The target is large ribosomal subunit protein eL30 from Methanosarcinales.

Target sequence: MALDINKALRNAIKTGKIYMGSNQTLNAVDNAQAKAVVLATNCPKDVRDQLSGKVPIINFSGMGVDLGTVCGKPFAISALTIIEPGESEILSAIRE

Starting minibinder sequence: SETPGEEMGRIIAFLLSSPDPEVRREAIATMLSEPDNIPEGYRRFLRILIRLVERLLARNRDNPERVRQARRFLRILRRQLAEAEAEAAAQ

Co-folded model of the target and the binder:
């Protein structure tokens, strides 16, 4: 029953609707657009604190540079917003 | 074939192999940065990477394998930038 988070994220990026970045994530959550957020291990505490209790959080096991790689970007990404999972099973990773 | 993330990783590794410490420093700074606006930041960082590969190419003209690698990476980066700029213009 182990979900491959990297594969699920790539599938969500390809088939769903995803916002990338801490600012985009905070904005999407404030506008009630986010179904879940994915946070890197080194996501700044102030970003994590602002999200706490507002949206389901999926913890990515890697750092921002690793999450950036999953997203095909040459830079770090601390947070992703899942607007629509598409064909991805990423939302099954939500912990309540 | 290779994922977009794997391809970008190869380009960064290529820049990190540069004997020019400024090229290496700027490549590391790119990797560790997180832009405030990702679509705009992506275009900006693609332009930075293109400039860095061009500098590496200019300094390695006598090394045919590095010249070939640099030209391949420039083609990839320029295509990605053109696509990102077209997407921004359609917004």
């Amino acid at each position: 029953m182990a979900l491959d988070i990297n594969k699920a994220l790539r599938n969500a990026i390809k088939t769903g609707k995803i916002y990338m970045g801490s600012n985009q994530t905070l904005n999407a959550v404030d506008n009630a657009q986010a179904k879940a957020v994915v946070l890197a291990t080194n996501c700044p505490k102030d970003v994590r604190d602002q999200l706490s209790g507002k949206v389901p959080i999926i913890n990515f096991s890697g750092m921002g540079v690793d999450l950036g790689t999953v997203c095909g970007k040459p830079f770090a990404i601390s947070a992703l917003t899942i607007i629509e999972p598409g064909e991805s099973e990423i939302l099954s990773a939500i912990r309540e | 074939s290779e994922t977009p993330g794997e391809e970008m990783g190869r380009i960064i590794a290529f820049l990190l192999s540069s004997p020019d410490p400024e090229v290496r420093r700027e490549a590391i700074a790119t990797m560790l940065s997180e832009p405030d606006n990702i679509p705009e930041g992506y275009r900006r960082f693609l332009r930075i990477l293109i400039r860095l590969v061009e500098r590496l190419l200019a300094r390695n003209r006598d090394n045919p394998e590095r010249v070939r690698q640099a030209r391949r990476f420039l083609r990839i980066l320029r295509r990605q930038l053109a696509e990102a700029e077209a997407e921004a213009a359609a917004q």

The structures and binding effects described here may be plausible, but all are computed predictions rather than measurements.

## Design 1: position 31

How should a binder with alanine in place of Met31 rank against the starting design, our first incumbent? Far below it in predicted binding. Met31, in the binder's second helix, makes a backbone-to-backbone hydrogen bond with the target's Ala76, and the mutant cannot be placed reliably on the target. Alanine has the same backbone groups, so that bond alone does not explain the loss.

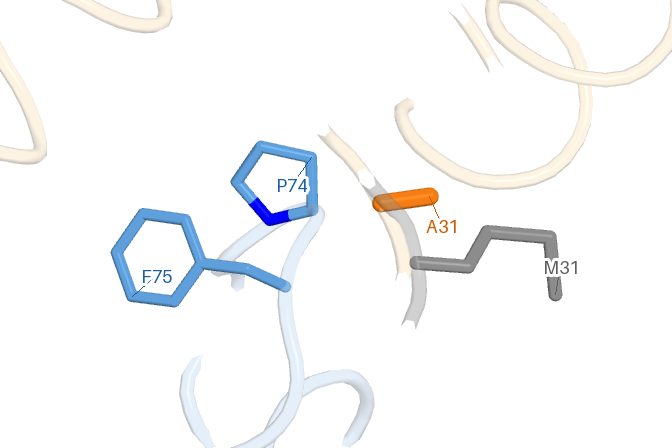
Alanine (orange) in place of the binder's Met31 (gray), with target residues Pro74 and Phe75 in blue. Throughout, dashed lines are the polar contacts of just the one model drawn; the text follows the consensus of the predictions, so the two can differ.

## Design 2: position 34

Should glutamine in place of Glu34 be avoided? Yes, predicted binding drops sharply. From a binder loop, Glu34 hydrogen-bonds to the backbones and side chains of the target's Ser22 and Ser78, and rests against Ala76, Ile77 and Ser78. With glutamine, no convincing complex emerges. The two side chains are similar in size, which suggests that this site needs a charged carboxylate, with both oxygens accepting hydrogen bonds.

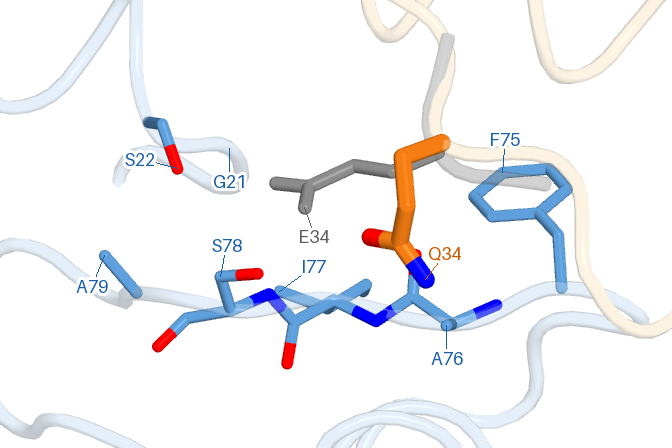
Glutamine in place of Glu34, overlaid on the earlier pose near target residues Ser22, Ala76, Ile77 and Ser78.

## Design 3: positions 34 and 36

How does glycine in place of Glu34, with tyrosine in place of Asp36, stack up against the incumbent? Behind it in predicted binding, and with an uncertain pose. Glycine removes the side chain that bonds to both target serines, a likely cost. Asp36 uses its backbone to bond to the target's Asn23 and Gln24, which tyrosine could in principle also do, but the two effects cannot be separated.

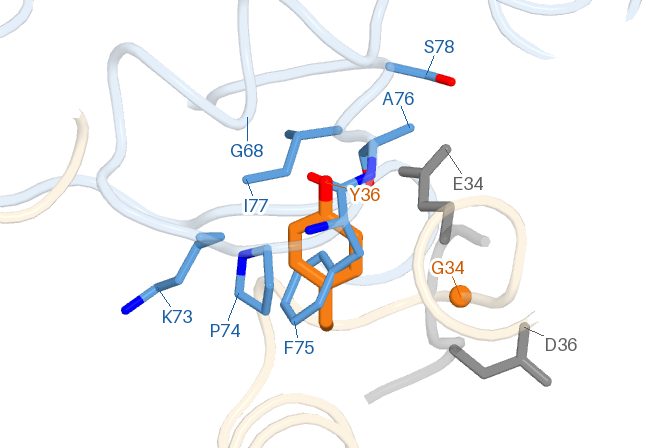
Glycine and tyrosine in place of Glu34 and Asp36, overlaid on the earlier pose near target residues Lys73 through Ser78.

## Design 4: positions 5 and 38

Is asparagine in place of Gly5, with glutamine in place of Ile38, affinity-enhancing, affinity-reducing or neutral? It is predicted to be affinity-reducing, and no dependable binding mode appears. Gly5 only grazes the target's Thr69 and Gly72, whereas Ile38, in the binder's third helix, sits against the target's Met20, Gly21 and Phe75. A polar amide may suit that greasy patch poorly, though either mutation could be responsible.

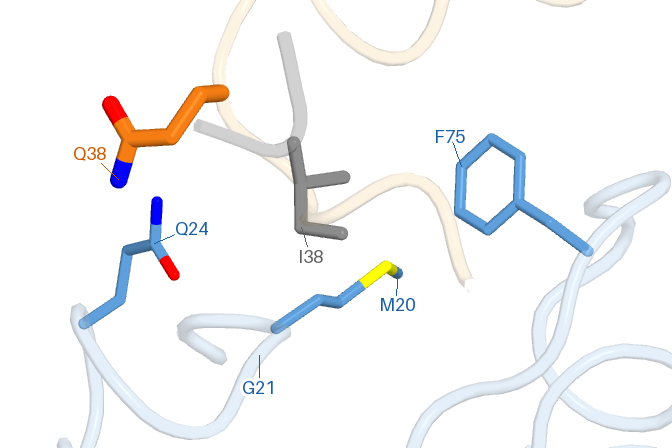
Glutamine in place of Ile38, overlaid on the earlier pose near target residues Met20, Gly21, Gln24 and Phe75.

## Design 5: position 8

Does arginine in place of Met8 leave binding increased, decreased or unchanged? Greatly decreased, according to the prediction. Met8 reaches from the binder's first helix to the target's Pro74, while the arginine variant finds no well-defined position on the target. A long, charged side chain is probably hard to accommodate against the nonpolar proline ring.

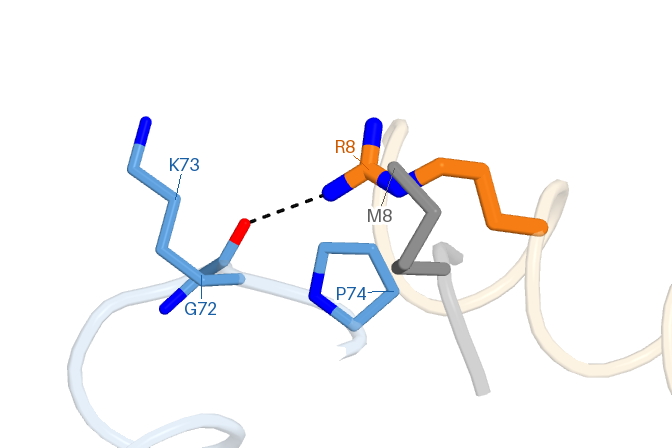
Arginine in place of Met8, beside target residues Gly72, Lys73 and Pro74.

## Design 6: position 45

Where should threonine in place of Phe45 rank against the incumbent? Far above it in predicted binding, making this the new incumbent. Phe45, in the binder's third helix, touches the target's Phe75; threonine touches both Phe75 and Pro74. Elsewhere, the binder's Thr30 loses contact with Pro74, and its Ser33 loses a backbone hydrogen bond to the target's Ala76. A gain despite these losses suggests that the bulky ring was crowding the interface.

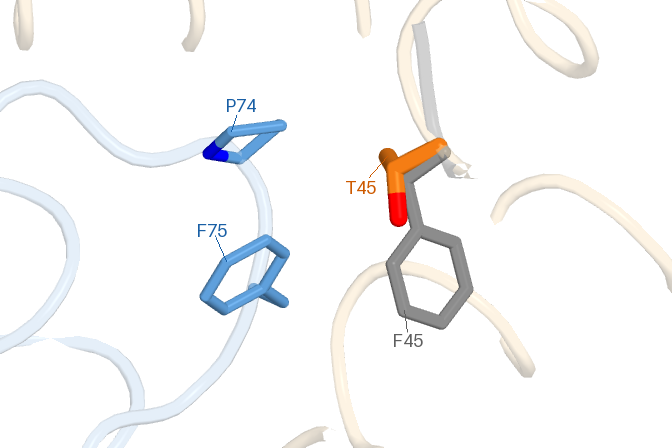
Threonine in place of Phe45, beside target residues Pro74 and Phe75.

## Design 7: positions 8 and 33

Should serine in place of Met8, with threonine in place of Ser33, be avoided? No, the pair boosts predicted binding, and both mutations are carried forward. Serine keeps the contact with the target's Pro74, while binder residue 33 stays at the margin, just brushing Phe75. The binder's Glu34 and Ile38 gain contacts with the target's Gly21 and Ile77, respectively. The fit may be closer overall, but neither mutation can take sole credit.

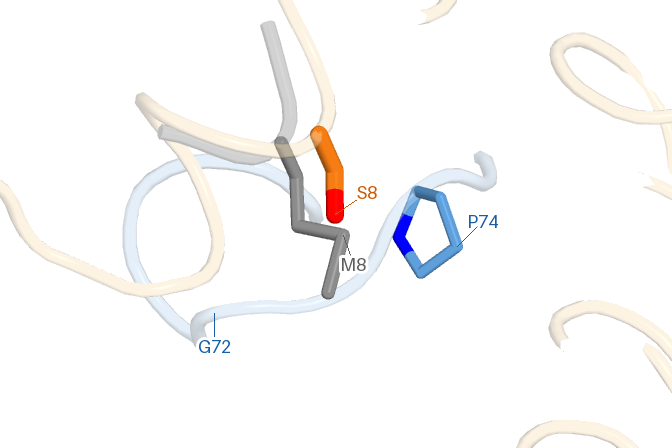
Serine in place of Met8, beside target residues Gly72 and Pro74.

## Design 8: position 45

How does valine in place of Thr45 compare with the incumbent? Roughly level in predicted binding, so threonine stays. Valine has nearly the same shape, with a methyl group where threonine has a hydroxyl. It keeps the contact with the target's Phe75 and loses the one with Pro74, implying that neither the hydroxyl nor that second contact is essential.

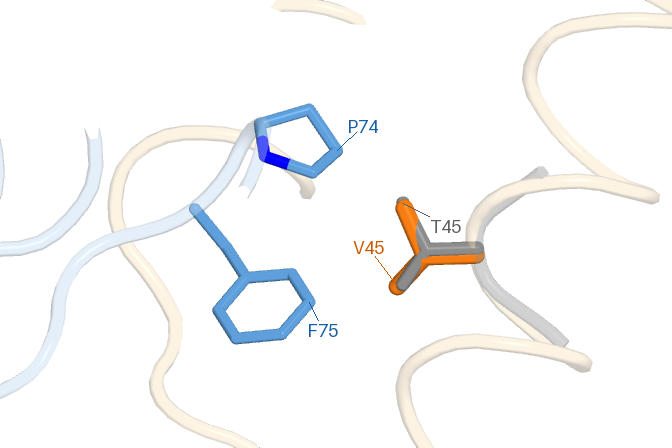
Valine in place of Thr45, beside target residues Pro74 and Phe75.

## Design 9: position 42

Does valine in place of Tyr42 enhance affinity, reduce it or prove neutral? It reduces predicted affinity. Tyr42, in the binder's third helix, lies across the target's Lys73, Pro74 and Phe75, and valine misses Pro74. The binder's Ile38 also parts from the target's Met20 and Ile77, and its Leu49 from Pro74, although its Met31 picks up the target's Val65. The broad ring seems to help seat the whole helix.

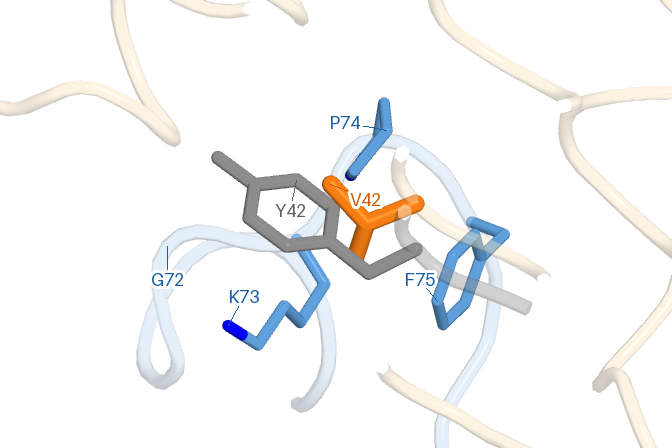
Valine in place of Tyr42, beside target residues Gly72 through Phe75.

## Design 10: positions 38 and 42

With leucine in place of Ile38 and tryptophan in place of Tyr42, does binding rise, fall or hold steady? It is predicted to fall. Tryptophan keeps tyrosine's partners, but leucine holds only the target's Met20 and Phe75, giving up Gly21 and Ile77. The binder's Thr45 loses the target's Pro74, and its Glu34 trades packing against Gly21 for Ala76 and Ser78. Shape appears to matter as well as hydrophobicity, though either mutation could be the cause.

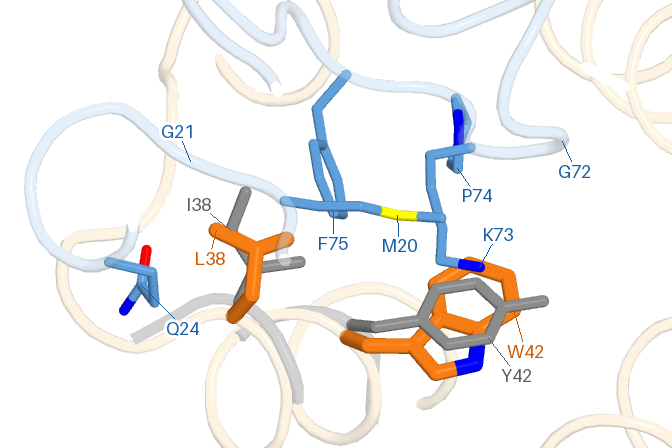
Leucine and tryptophan in place of Ile38 and Tyr42, beside target residues including Met20, Gly21, Pro74 and Phe75.

## Design 11: position 37

How should isoleucine in place of Asn37 be ranked against the incumbent? Far below it in predicted binding, with no trustworthy placement on the target. Asn37 only skims the target's Gln24, so its contacts do not account for the result. One possibility is that the binder's loop needs a backbone shape that asparagine adopts more easily than branched isoleucine.

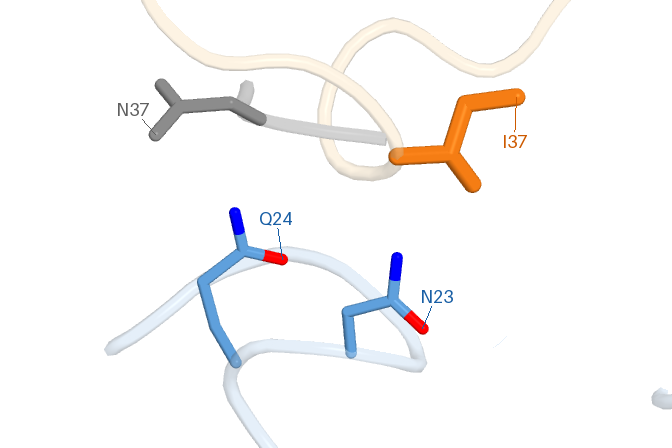
Isoleucine in place of Asn37, overlaid on the earlier pose near target residues Asn23 and Gln24.

## Design 12: position 42

Is glutamate in place of Tyr42 a mutation to avoid? Yes, modelled binding drops. Glutamate forms a salt bridge with the target's Lys73 and still touches Phe75, but it loses Pro74, just as valine did here. The charge pair apparently cannot make up for an aromatic ring that covers all three residues.

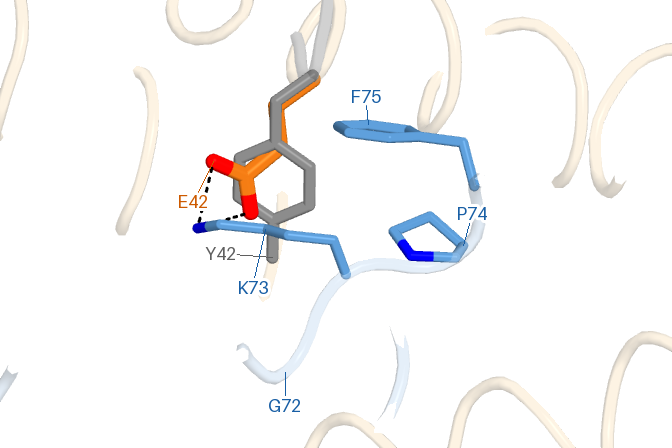
Glutamate in place of Tyr42, beside target residues Gly72 through Phe75.

## Design 13: position 38

How does threonine in place of Ile38 stack up against the incumbent? Far behind in predicted binding. Isoleucine nestles among the target's Met20, Gly21, Phe75 and Ile77, while the mutant has no clear docking position. Threonine keeps the branch near the backbone but is shorter and carries a hydroxyl, which is probably costly to bury in this nonpolar patch.

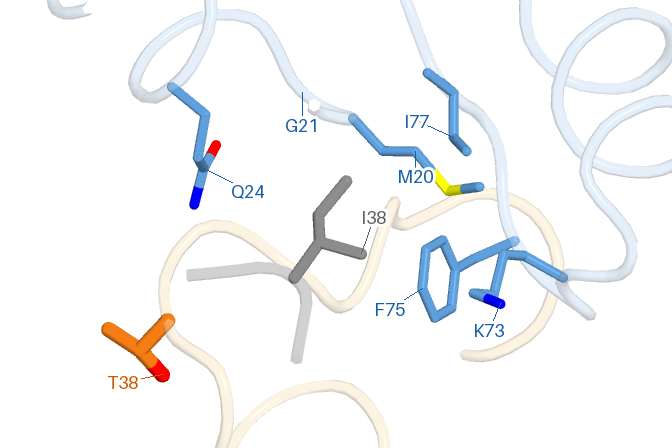
Threonine in place of Ile38, overlaid on the earlier pose near target residues Met20, Gly21, Phe75 and Ile77.

## Design 14: positions 5 and 34

Is alanine in place of Gly5, with aspartate in place of Glu34, affinity-enhancing, affinity-reducing or neutral? Strongly affinity-reducing, by prediction. Alanine settles against the target's Gly72 and Lys73. Aspartate still bonds to both target serines but no longer reaches the backbone of Ser22.

The binder's Asp36 gains packing against the target's Asn23, while its Ile38, Tyr42 and Leu49 lose the target's Ile77, Lys73 and Pro74, respectively. The shorter acid, the added methyl group or both may shift the binder out of position.

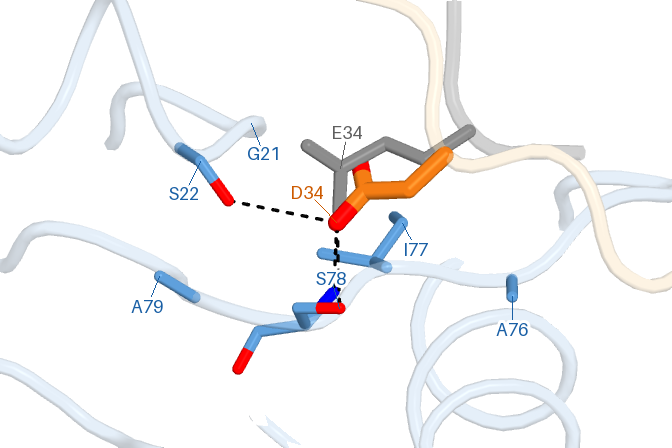
Aspartate in place of Glu34, beside target residues Ser22, Ala76, Ile77 and Ser78.

## Design 15: position 45

Is binding increased, decreased or unchanged by alanine in place of Thr45? Essentially unchanged in the prediction, so the incumbent stands. Alanine touches the target's Phe75 but not Pro74, and the binder's Ile38 loses the target's Ile77. With threonine, valine and alanine performing alike, the earlier gain here most likely comes from removing phenylalanine's bulk.

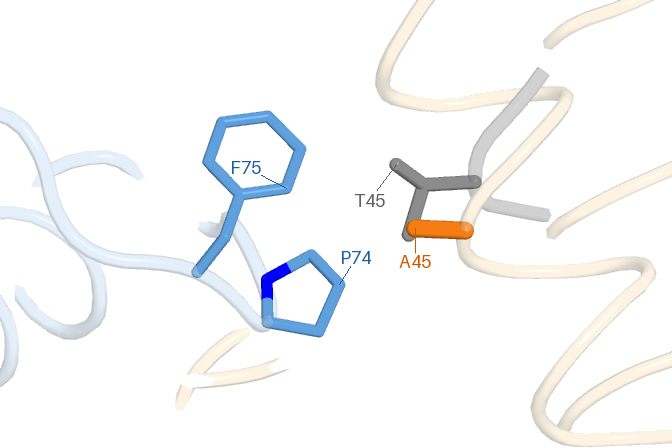
Alanine in place of Thr45, beside target residues Pro74 and Phe75.

## Design 16: positions 34 and 38

Where does aspartate in place of Glu34, with proline in place of Ile38, rank against the incumbent? Far below it in computed binding, without a credible bound arrangement. Aspartate has less reach toward the target's Ser22 and Ser78. Proline replaces the side chain covering the target's patch around Met20 and Phe75, and may also distort the binder's third helix. Either mutation could drive the loss.

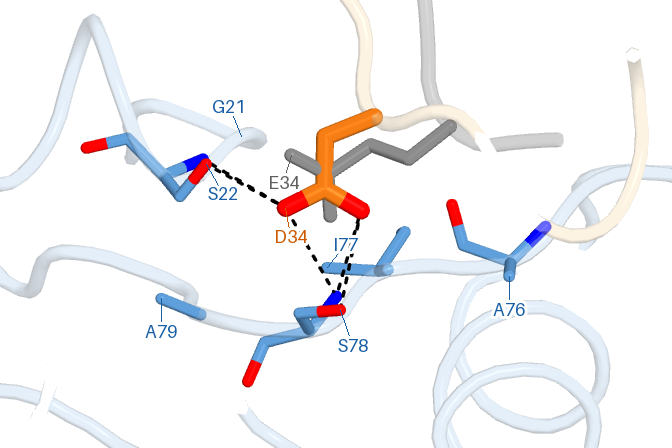
Aspartate in place of Glu34, with target residues Gly21, Ser22 and Ala76 through Ala79.

## Design 17: position 38

Should valine in place of Ile38 be avoided? No, it improves predicted binding, and this design becomes the incumbent. Valine retains the target's Met20, Phe75 and Ile77, and exchanges Gly21 for Gln24. It branches like isoleucine but is one carbon smaller, which may give a neater fit. Since similarly sized threonine fared so poorly, a fully nonpolar side chain appears to matter.

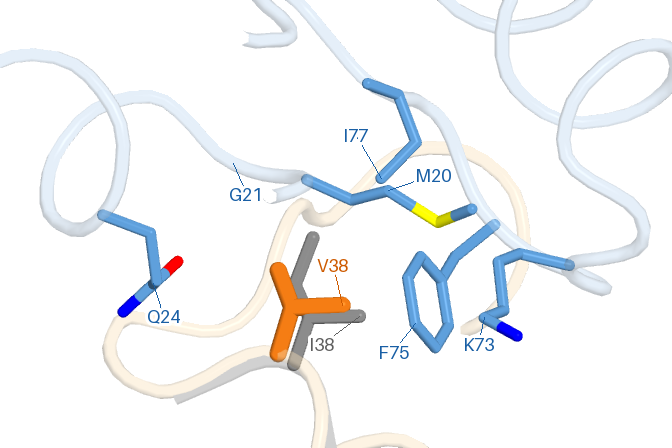
Valine in place of Ile38, beside target residues Met20, Gln24, Phe75 and Ile77.

## Design 18: positions 8 and 34

How does valine in place of Ser8, with glutamine in place of Glu34, compare with the incumbent? Far behind it in predicted binding. The incumbent's Ser8 meets the target's Pro74 and its Glu34 bonds to Ser22 and Ser78, but the mutant's pose is too uncertain to assign contacts. Glutamine alone was very damaging earlier and could explain the result, leaving valine's effect unknown.

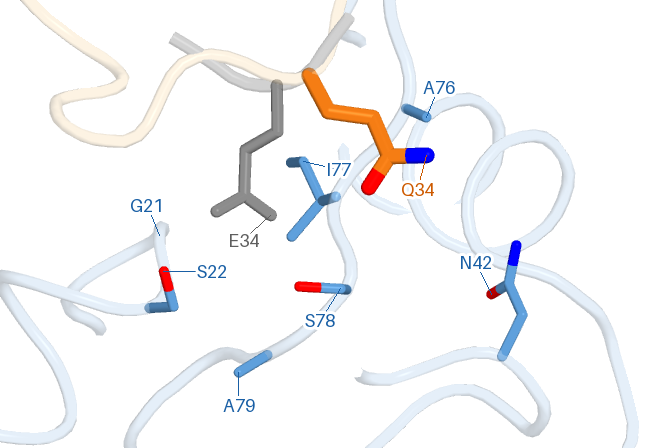
Glutamine in place of Glu34, beside target residues Gly21, Ser22, Asn42 and Ser78.

## What this target wants

The best design overall is design 17, predicted to bind far better than the start. It carries serine in place of Met8, threonine in place of Ser33, valine in place of Ile38 and threonine in place of Phe45.

Final sequence: SETPGEESGRIIAFLLSSPDPEVRREAIATMLTEPDNVPEGYRRTLRILIRLVERLLARNRDNPERVRQARRFLRILRRQLAEAEAEAAAQ

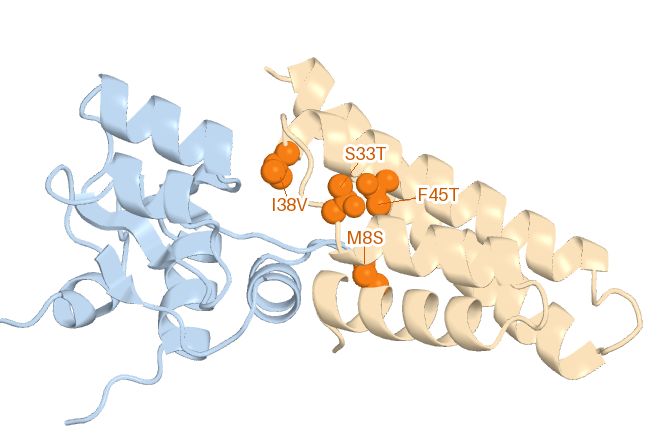
The final complex, with the target in pale blue, the binder in pale orange and the mutated side chains as orange spheres.

The predictions favor a polar anchor beside a closely fitted nonpolar surface. The anchor is the binder's Glu34, which hydrogen-bonds to the target's Ser22 and Ser78 and seems to need both its charge and its length. Backbone hydrogen bonds flank it, from the binder's Met31 to the target's Ala76 and from the binder's Asp36 to the target's Asn23 and Gln24.

The nonpolar surface centers on the target's Pro74 and Phe75, surrounded by the binder's Ser8, Pro35, Val38, Tyr42, Thr45 and Leu49. Here the predictions favor a compact, branched hydrophobic residue at binder position 38, tyrosine at 42 and a small side chain at 45, while serine is enough at 8.

They argue against replacing Glu34, putting a polar group at 38, trading the ring at 42 for valine or glutamate, or using phenylalanine at 45 or arginine at 8. They also favor keeping the binder's Met31 and Asn37, which appear to matter more than their contacts suggest.